Questions a nanobody faces at the TipAS domain

One tryptophan, the only one in the chain, stands out on the helical surface where this nanobody is modelled to sit. The target is the TipAS antibiotic-recognition domain-containing protein from Lachnospiraceae; TipAS domains are best known for capturing thiopeptide antibiotics. Everything said here about structure or binding is calculated, and none of it has been observed in an experiment.

Target sequence: MKNGKKHYIKTVSSEEMQKGYAKVVEWYGGKEQFLSVANNPISKEAAESYNQQFDNLLYKLAAKKVCSPDSSEVRELVSEYGFLMKQLSQIKKEHGLMVAQAQYYRNEKIKPMIDEKYGNGTAEFFAQAFEAFYKDK

Starting nanobody: EVQLVESGGGLVQAGGSLRLFCAASGFSENYLATAWLRQAPGKRREWVALIFEDGATLYADSVKDRFTISRDNAKNTVSLQMNSLKPEDTAIYFCARATRRGIFLWGQGTQVTVSS

The predicted pose of the binder on its target:
């Protein structure tokens, strides 16, 4: 029997671990932060409740589209969102996740869905608001 | 709302193999990765493996080189191939998503029992 799966699996696992660790650092700020979150998963019911709280904040933020994305009213709502993320998800640093969320709102498949839910131009406004707050942090 | 349903659990002898599946249904949400976690009787829930949107993977040390996580985006499924199973792998296995808001569990889990 010639080359089995053993060599490929070993090589891919090493490279996949490096890529996975890089993603963990990018989004969660480190392995320890990720393990803290992963070892304390919430129930489906709690997750649904948290998602409603986040969605309520996004509705409030959407109502401020006439404001600058860097205005004090907008910054306060973004700060509340980040604080809620830290508190409910038990993460220490939300910066990576919030920046990733801003890029998600600019995804061409996602942007129309956000705008349908929250109003025209809202996805870009969210992205700008999150970036404005977290670029200086 | 995305619903995740685990399947493929069962009874297997030590040294054997089993493949778990996680099927997603409903509206697709913003997510970072799909995860497998497990909980053995009397123990804390622990993560097992993750697969990210771009295909990158991460494994717990206890399952590295024995388990393989993979994804089929066309079928919106994630699977966990478990080889060289040991009695200490006995647990309820849960599928979950790591989202841009944290990690969530979505199902009741599937039982894996490894007899000696």
């Amino acid at each position: 029997m010639k080359n089995g799966k053993k060599h490929y699996i070993k090589t891919v696992s090493s490279e996949e671990m490096q890529k996975g660790y890089a993603k963990v650092v990018e989004w969660y700020g480190g392995k320890e932060q990720f393990l803290s979150v992963a070892n304390n998963p919430i129930s489906k019911e709690a997750a649904e409740s948290y998602n409603q709280q986040f969605d309520n904040l996004l509705y409030k933020l959407a109502a401020k589209k006439v404001c600058s994305p860097d205005s004090s009213e907008v910054r306060e709502l973004v700060s509340e969102y980040g604080f809620l993320m830290k508190q409910l998800s038990q993460i220490k640093k939300e910066h990576g996740l919030m920046v990733a969320q801003a890029q998600y709102y600019r995804n061409e498949k996602i942007k129309p869905m956000i705008d349908e839910k929250y109003g025209n131009g809202t996805a870009e406004f969210f992205a700008q608001a999150f970036e404005a707050f977290y670029k200086d942090k | 709302e995305v619903q995740l349903v685990e399947s493929g659990g069962g009874l297997v002898q030590a040294g054997g193999s089993l493949r778990l599946f996680c099927a997603a249904s409903g509206f697709s949400e913003n997510y970072l990765a799909t995860a497998w976690l497990r909980q053995a009787p009397g123990k804390r829930r622990e993560w097992v493996a993750l697969i990210f949107e771009d295909g990158a993977t991460l494994y717990a040390d206890s399952v590295k080189d024995r388990f393989t996580i993979s994804r089929d985006n066309a079928k919106n499924t994630v699977s966990l191939q478990m080889n060289s199973l040991k009695p200490e792998d006995t647990a309820i296995y849960f599928c979950a998503r790591a989202t841009r808001r944290g990690i969530f569990l979505w199902g009741q889990g599937t039982q894996v029992t490894v007899s000696s």

Residues are numbered sequentially along each chain. The tryptophan is Trp27 of the target. Around it lie greasy and aromatic side chains (Tyr21, Val24, Tyr28, Phe34, Val37, Ala38), with charged ones among them: Glu16, Lys19, Lys23 and Asp55. Further along, Tyr104, Lys109 and Met113 border the site. Each step below edits the template, meaning the best design so far, and asks how the edited binder compares with it.

What happens when a small polar residue in the binder's CDR2 becomes a large aromatic one, Thr57→Tyr?
Prediction: the modelled interaction gets stronger, and the edit joins the template. Thr57 only grazes the target's Glu16, Met17 and Gly20, whereas Tyr57 lies firmly against Glu16 and Met17. The likely reason is size: the aromatic ring covers surface that threonine is too short to cover.

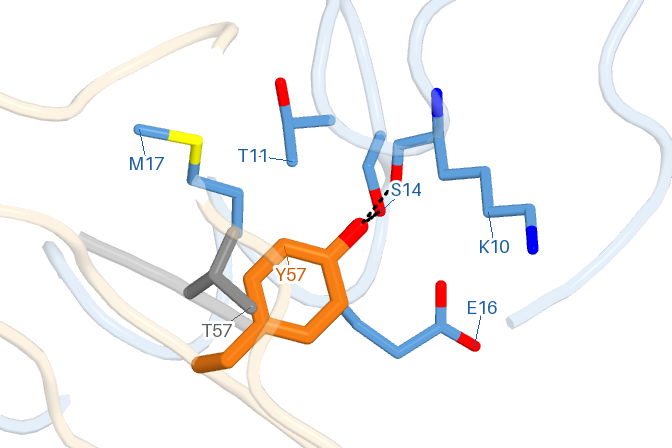
Thr57→Tyr in close-up, with the old side chain gray, the new one orange and target residues including Glu16 and Met17 blue. Dashes in these pictures mark polar contacts in a single prediction; the discussion ignores those that don't recur across predictions.

Next door in CDR2, can a leucine be trimmed by Leu58→Val?
Prediction: the edit is harmless, with predicted affinity about level, so the template keeps Leu58. Leucine nestles against the target's Gly20, Tyr21 and Val24; valine holds the first two and loses Val24. Both side chains are greasy, which probably explains why so little changes.

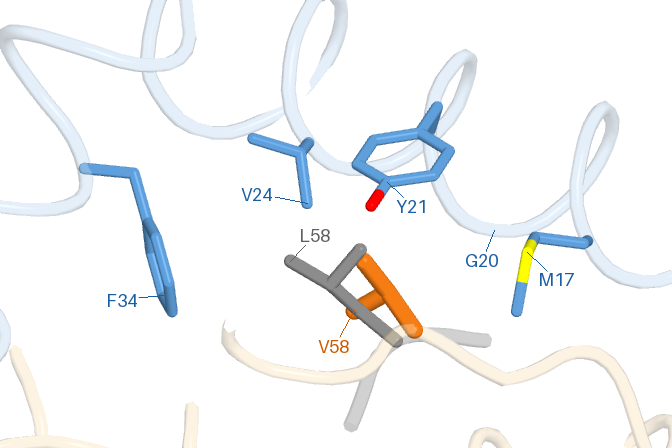
Leu58→Val in close-up, with the target's Gly20, Tyr21 and Val24 among the residues drawn.

What if the tyrosine now at position 57 gives way to an acid, Tyr57→Glu?
Prediction: predicted affinity decreases, and the template stays as it is. The tyrosine's packing on the target's Glu16 and Met17 shrinks to a light touch. Glutamate lacks the aromatic surface, and it also brings a negative charge close to Glu16, itself negative; either could plausibly account for the loss.

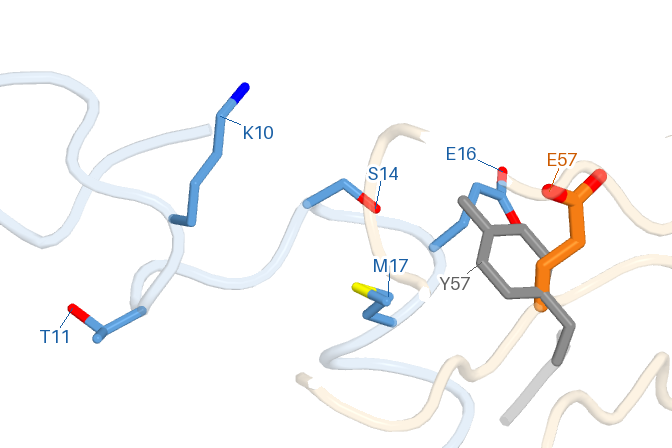
Tyr57→Glu in close-up, with the target's Glu16 and Met17 among the residues drawn.

How does the template take two edits at once, Phe27→His in CDR1 plus Ile103→Leu in CDR3?
Prediction: there is next to no change in the modelled interface, and neither edit is kept. Phe27 has no steady target contact, while His27 rests on the target's Met113. Ile103 packs on Ala38 and shares a backbone-to-backbone hydrogen bond with Ile42; Leu103 merely brushes Ile42. A gain at one site may offset a loss at the other, but the pair cannot be separated.

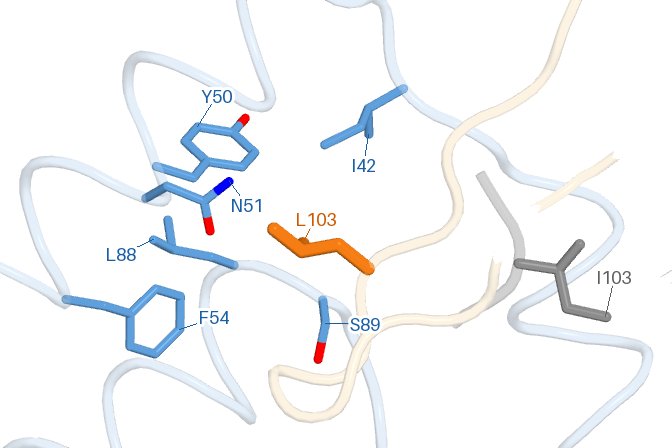
Ile103→Leu in close-up, the old binder laid onto the new pose, with the target's Ile42 among the residues drawn.

Does a negative charge in CDR1 matter near the target's Tyr104, as in Asn30→Asp?
Prediction: it is expected to be harmless and no more, so Asn30 remains. The asparagine sits lightly by the target's Gln101 and Tyr104, and the aspartate forms a hydrogen bond to Tyr104. One extra polar contact, perhaps at an exposed edge, does not shift the overall forecast.

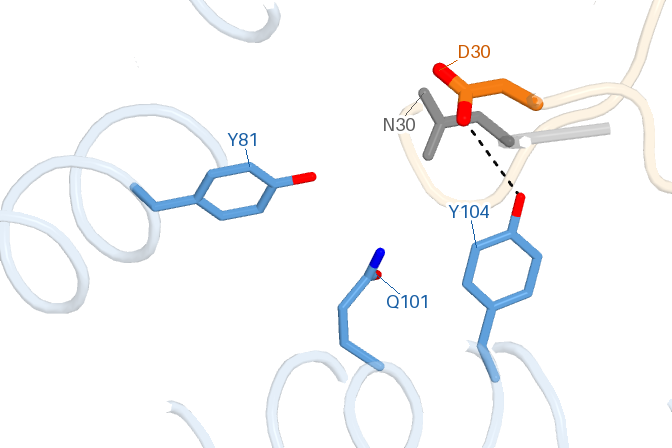
Asn30→Asp in close-up, with the target's Tyr81, Gln101 and Tyr104 drawn.

What becomes of the complex when Tyr31→Phe in CDR1 is combined with Asp54→Ala in CDR2?
Prediction: the pair is strongly harmful, and the template is untouched. In the template, Tyr31 has no steady contact with the target, while Asp54 makes a salt bridge with the target's Lys23. The edited binder yields no pose that can be trusted, so its new contacts cannot be read. Alanine carries no charge to pair with Lys23, a plausible cause, though this step alone cannot assign the damage to either edit.

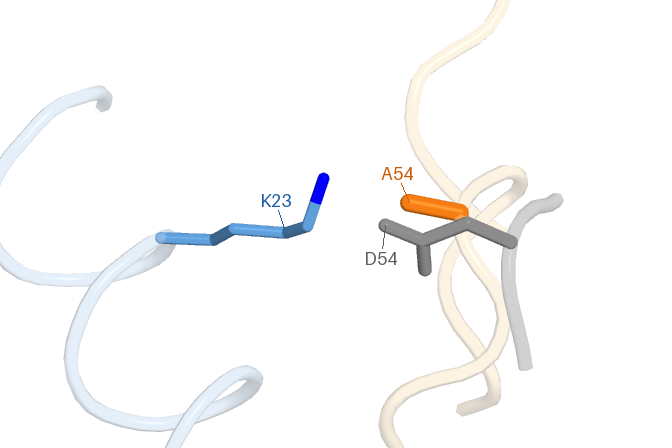
Asp54→Ala in close-up, the variant laid onto the earlier design's pose, with the target's Lys23 drawn.

Can position 58 carry a charge instead of a greasy side chain, through Leu58→Glu?
Prediction: the modelled interface deteriorates, and Leu58 is retained. Leucine's packing on the target's Gly20, Tyr21 and Val24 is gone, replaced by a faint touch on Lys31. The whole pose shifts too: Leu32 of the binder gains Lys23 and Tyr28, but Phe52 lets go of Lys23. A charged group is probably a poor substitute for leucine beside Tyr21 and Val24.

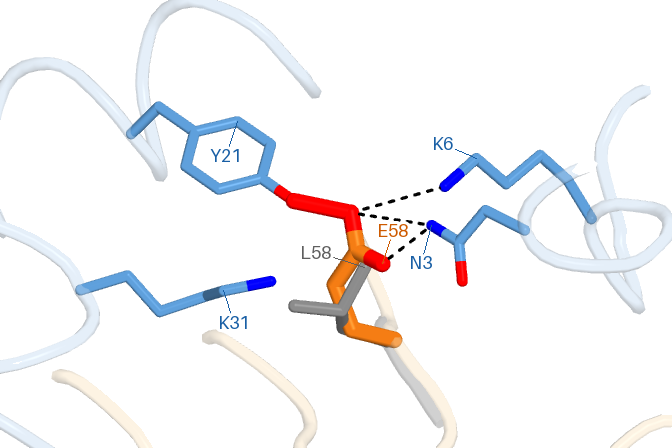
Leu58→Glu in close-up, the old binder laid onto the new pose, with the target's Tyr21 and Lys31 among the residues drawn.

With Trp27 of the target nearby, could position 54 use a big aromatic ring, Asp54→Trp?
Prediction: this is a severe loss, and Asp54 stays. The template's salt bridge with the target's Lys23 cannot form with tryptophan, which is neutral as well as much bulkier. No reliable pose emerges, so what the new ring would touch is unknown. Here the edit stands alone, so the decline belongs to position 54.

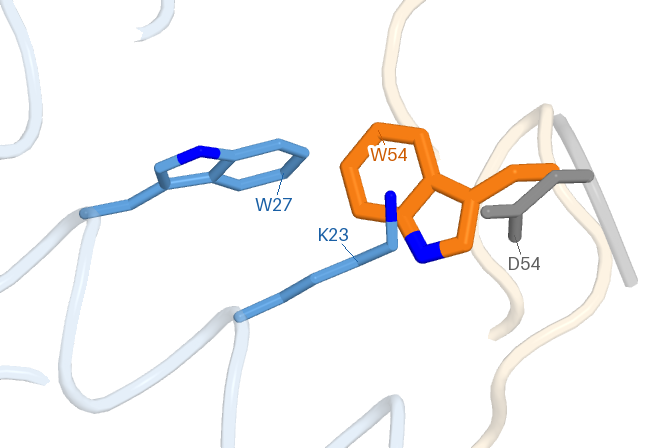
Asp54→Trp in close-up, the variant laid onto the earlier design's pose, with the target's Lys23 and Trp27 drawn.

Would a lysine one place along reach the target's Glu16, as Gly55→Lys might allow?
Prediction: predicted affinity holds steady, and the template keeps its glycine. Gly55 scarcely meets Glu16, and Lys55 does no better. Opposite charges alone are apparently not enough here, since no salt bridge appears in the model.

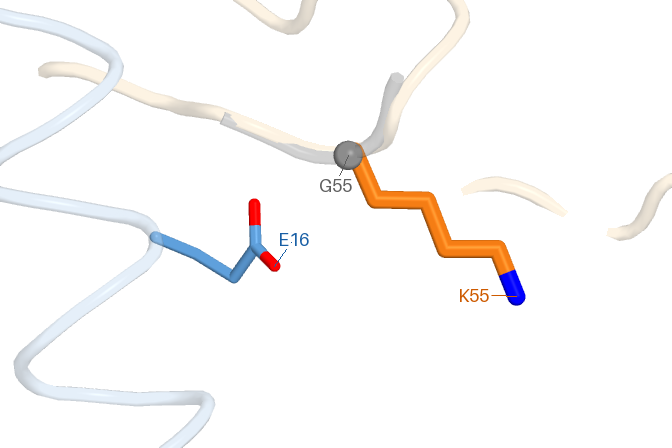
Gly55→Lys in close-up, the old binder laid onto the new pose, with the target's Glu16 drawn.

What do two larger greasy side chains do together, Ala33→Leu in CDR1 plus Ala56→Ile in CDR2?
Prediction: the modelled interface improves, and both edits enter the template. Ala33 has no steady target contact; Leu33 packs on the target's Phe34. Ala56 leans on Lys19, and Ile56 covers both Lys19 and Lys23. The pose moves as well, with Trp47 of the binder picking up Tyr21 and Val24 and giving up Leu35. Added greasy surface is a reasonable explanation, but the credit cannot be divided between the two.

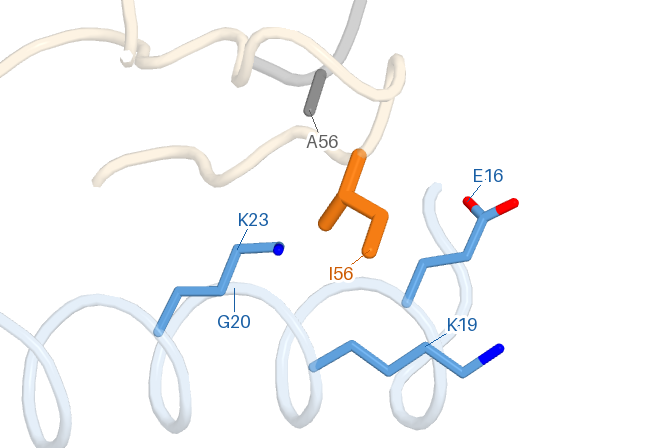
Ala56→Ile in close-up, with the target's Lys19 and Lys23 among the residues drawn.

On this updated template, does position 58 welcome an aromatic ring, Leu58→Tyr?
Prediction: the edit is harmful, and leucine holds its place. Tyr58 keeps the contacts with the target's Met17, Gly20 and Tyr21 and adds Lys31, so its own contacts do not explain the result. Elsewhere, the binder's Trp47 loses Tyr21 and Phe52 loses Gly20; the larger ring may be crowding them.

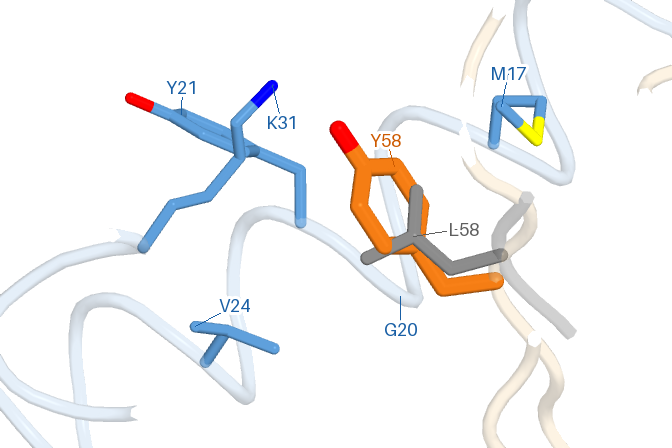
Leu58→Tyr in close-up, with the target's Met17, Gly20, Tyr21 and Lys31 among the residues drawn.

In CDR3, what follows from swapping a greasy ring for a long, positive side chain, Phe104→Arg?
Prediction: predicted affinity increases, and Arg104 becomes part of the template. Phe104 packs on the target's Tyr28, Phe34, Val37 and Ala38. Arg104 keeps only Val37 from that set, but its side chain hydrogen-bonds to the backbone of Val37, Asn40 and Leu88. Arginine's polar end probably satisfies backbone groups that phenylalanine cannot. Over in CDR1, Phe27 now meets Lys109 and Met113.

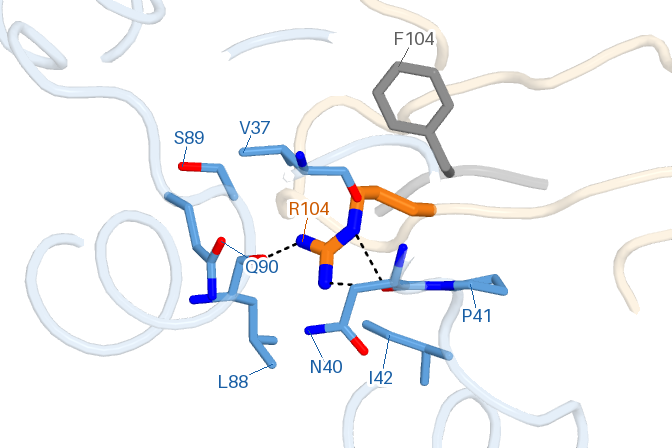
Phe104→Arg in close-up, with the target's Val37, Asn40 and Leu88 among the residues drawn.

Does the charge on a CDR1 acid count, or only its shape, when Glu29→Gln is tried?
Prediction: the modelled interaction gets much weaker, and Glu29 stays. Glutamate packs on the target's Tyr104 and Ile110 and forms a salt bridge with Lys109. Glutamine is nearly the same size but neutral, so losing that charge pairing is the likeliest cause. No dependable pose is available to show its contacts.

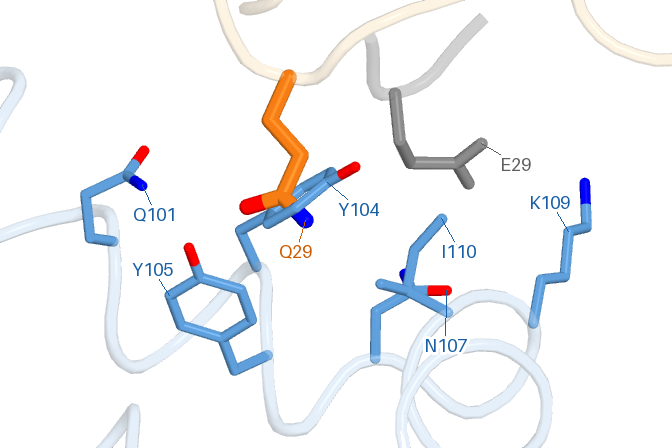
Glu29→Gln in close-up, the variant laid onto the earlier design's pose, with the target's Tyr104, Lys109 and Ile110 among the residues drawn.

How much can hang on the shape of one greasy CDR3 residue, Leu105→Ile?
Prediction: a great deal, for the edit is expected to be very harmful, and the template keeps leucine. Leu105 only skims the target's Ala47, and Ile105 has no steady contact. Phe27 and Glu29 of the binder also lose packing in CDR1, but these contacts do not really explain so large a drop.

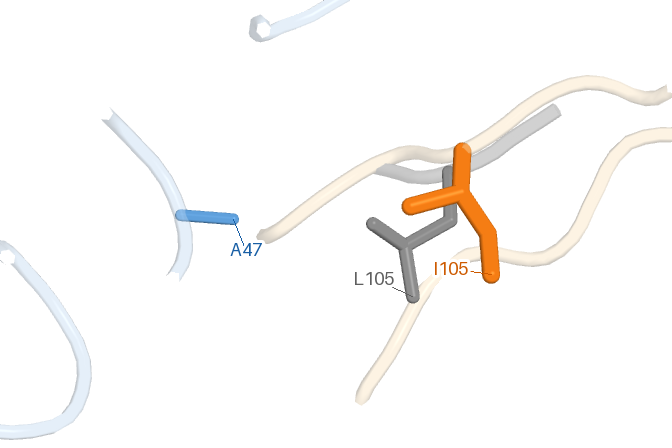
Leu105→Ile in close-up, with the target's Ala47 drawn.

What is left if a long CDR3 arginine is cut down by Arg101→Ser?
Prediction: the modelled interface deteriorates badly, and Arg101 is kept. The arginine forms a salt bridge with the target's Asp55, hydrogen-bonds to Asn51 and packs on Phe54. Serine offers only glancing touches, and the pose shifts. Serine is short and uncharged, so it probably cannot replace that anchor.

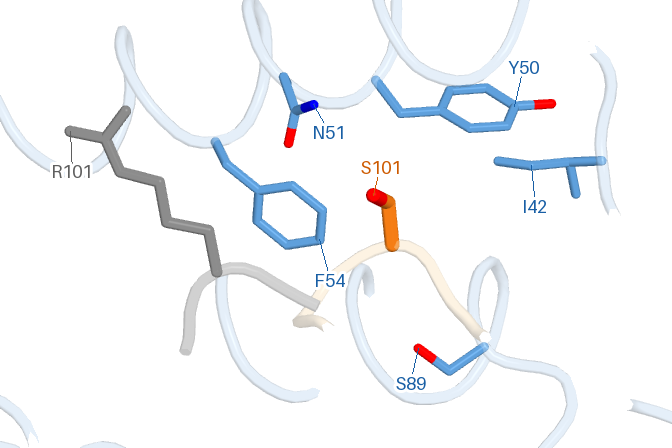
Arg101→Ser in close-up, the old binder laid onto the new pose, with the target's Asn51 and Phe54 among the residues drawn.

Is there room at the start of CDR3 for a larger greasy side chain, Ala98→Leu?
Prediction: the edit is helpful, and Leu98 joins the template. Ala98 has no steady target contact, whereas Leu98 packs on the target's Ser89. Nearby, Gly102 gains a backbone-to-backbone hydrogen bond with Ser89, though the binder's Glu53 gives up a salt bridge with Lys23. Leucine's extra size plausibly fills space that alanine leaves open.

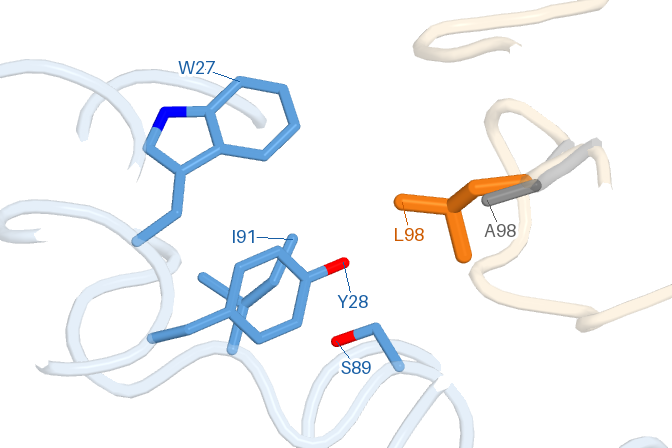
Ala98→Leu in close-up, with the target's Ser89 among the residues drawn.

And if two positions already edited change again, Tyr57→Lys plus Leu98→Tyr?
Prediction: predicted affinity falls sharply, and neither edit is adopted. Tyr57 packs on the target's Val12 and Glu16 and hydrogen-bonds to Glu16; Lys57 keeps only a hydrogen bond from its own backbone to Glu16. Tyr98 trades Ser89 for Phe34 and Ala38, including a hydrogen bond to the backbone of Ala38. Losing the ring at 57 may hurt, but the edits came together and the contacts leave the size of the fall unexplained.

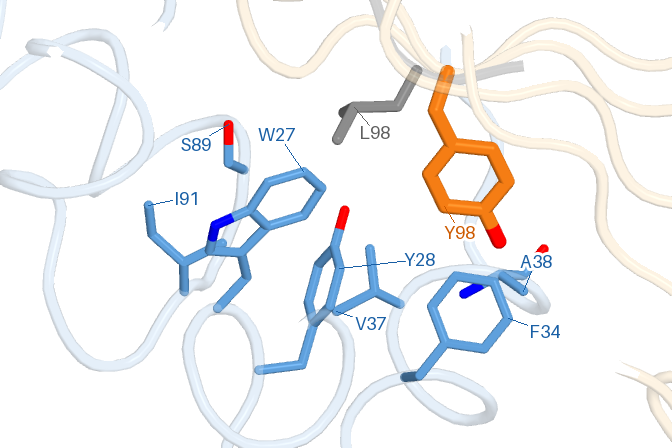
Leu98→Tyr in close-up, with the target's Phe34, Ala38 and Ser89 among the residues drawn.

Which design stands at the end? It is the template carrying Thr57→Tyr + Ala33→Leu + Ala56→Ile + Phe104→Arg + Ala98→Leu, with a predicted affinity far above that of the starting nanobody.

Final nanobody: EVQLVESGGGLVQAGGSLRLFCAASGFSENYLLTAWLRQAPGKRREWVALIFEDGIYLYADSVKDRFTISRDNAKNTVSLQMNSLKPEDTAIYFCARLTRRGIRLWGQGTQVTVSS

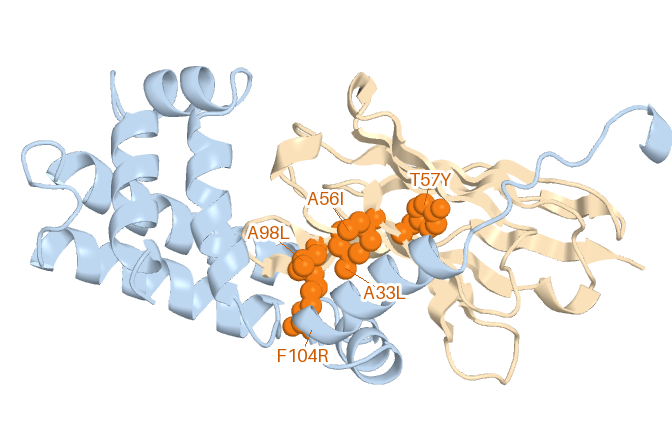
The whole final complex, with the target pale blue, the binder pale orange and the side chains that differ from the start shown as orange spheres.

What, then, does this target want from a binder? The predictions favor charges placed opposite their partners: an acid at 54 for Lys23, an acid at 29 for Lys109, and arginine at 101 for Asp55 and Asn51. Neutral replacements at these positions fare far worse, although one of the two tried at 54 came with a second edit. Arginine also suits 104, where it reaches the target's backbone around Val37, Asn40 and Leu88.

Between the charges, the surface favors well-fitted greasy side chains. Position 58 wants a medium-sized one: leucine and valine are predicted to be equivalent, while glutamate and tyrosine are worse. Tyrosine is the best choice tried at 57, beside Glu16 and Met17, where a second acid is best avoided. Leucine beats alanine at 98, and leucine at 33 with isoleucine at 56 helps as a pair. Leucine at 105 should be left alone, even though its contacts do not say why. Positions 30 and 55 appear tolerant of the single edits tried, so they offer little to gain or lose.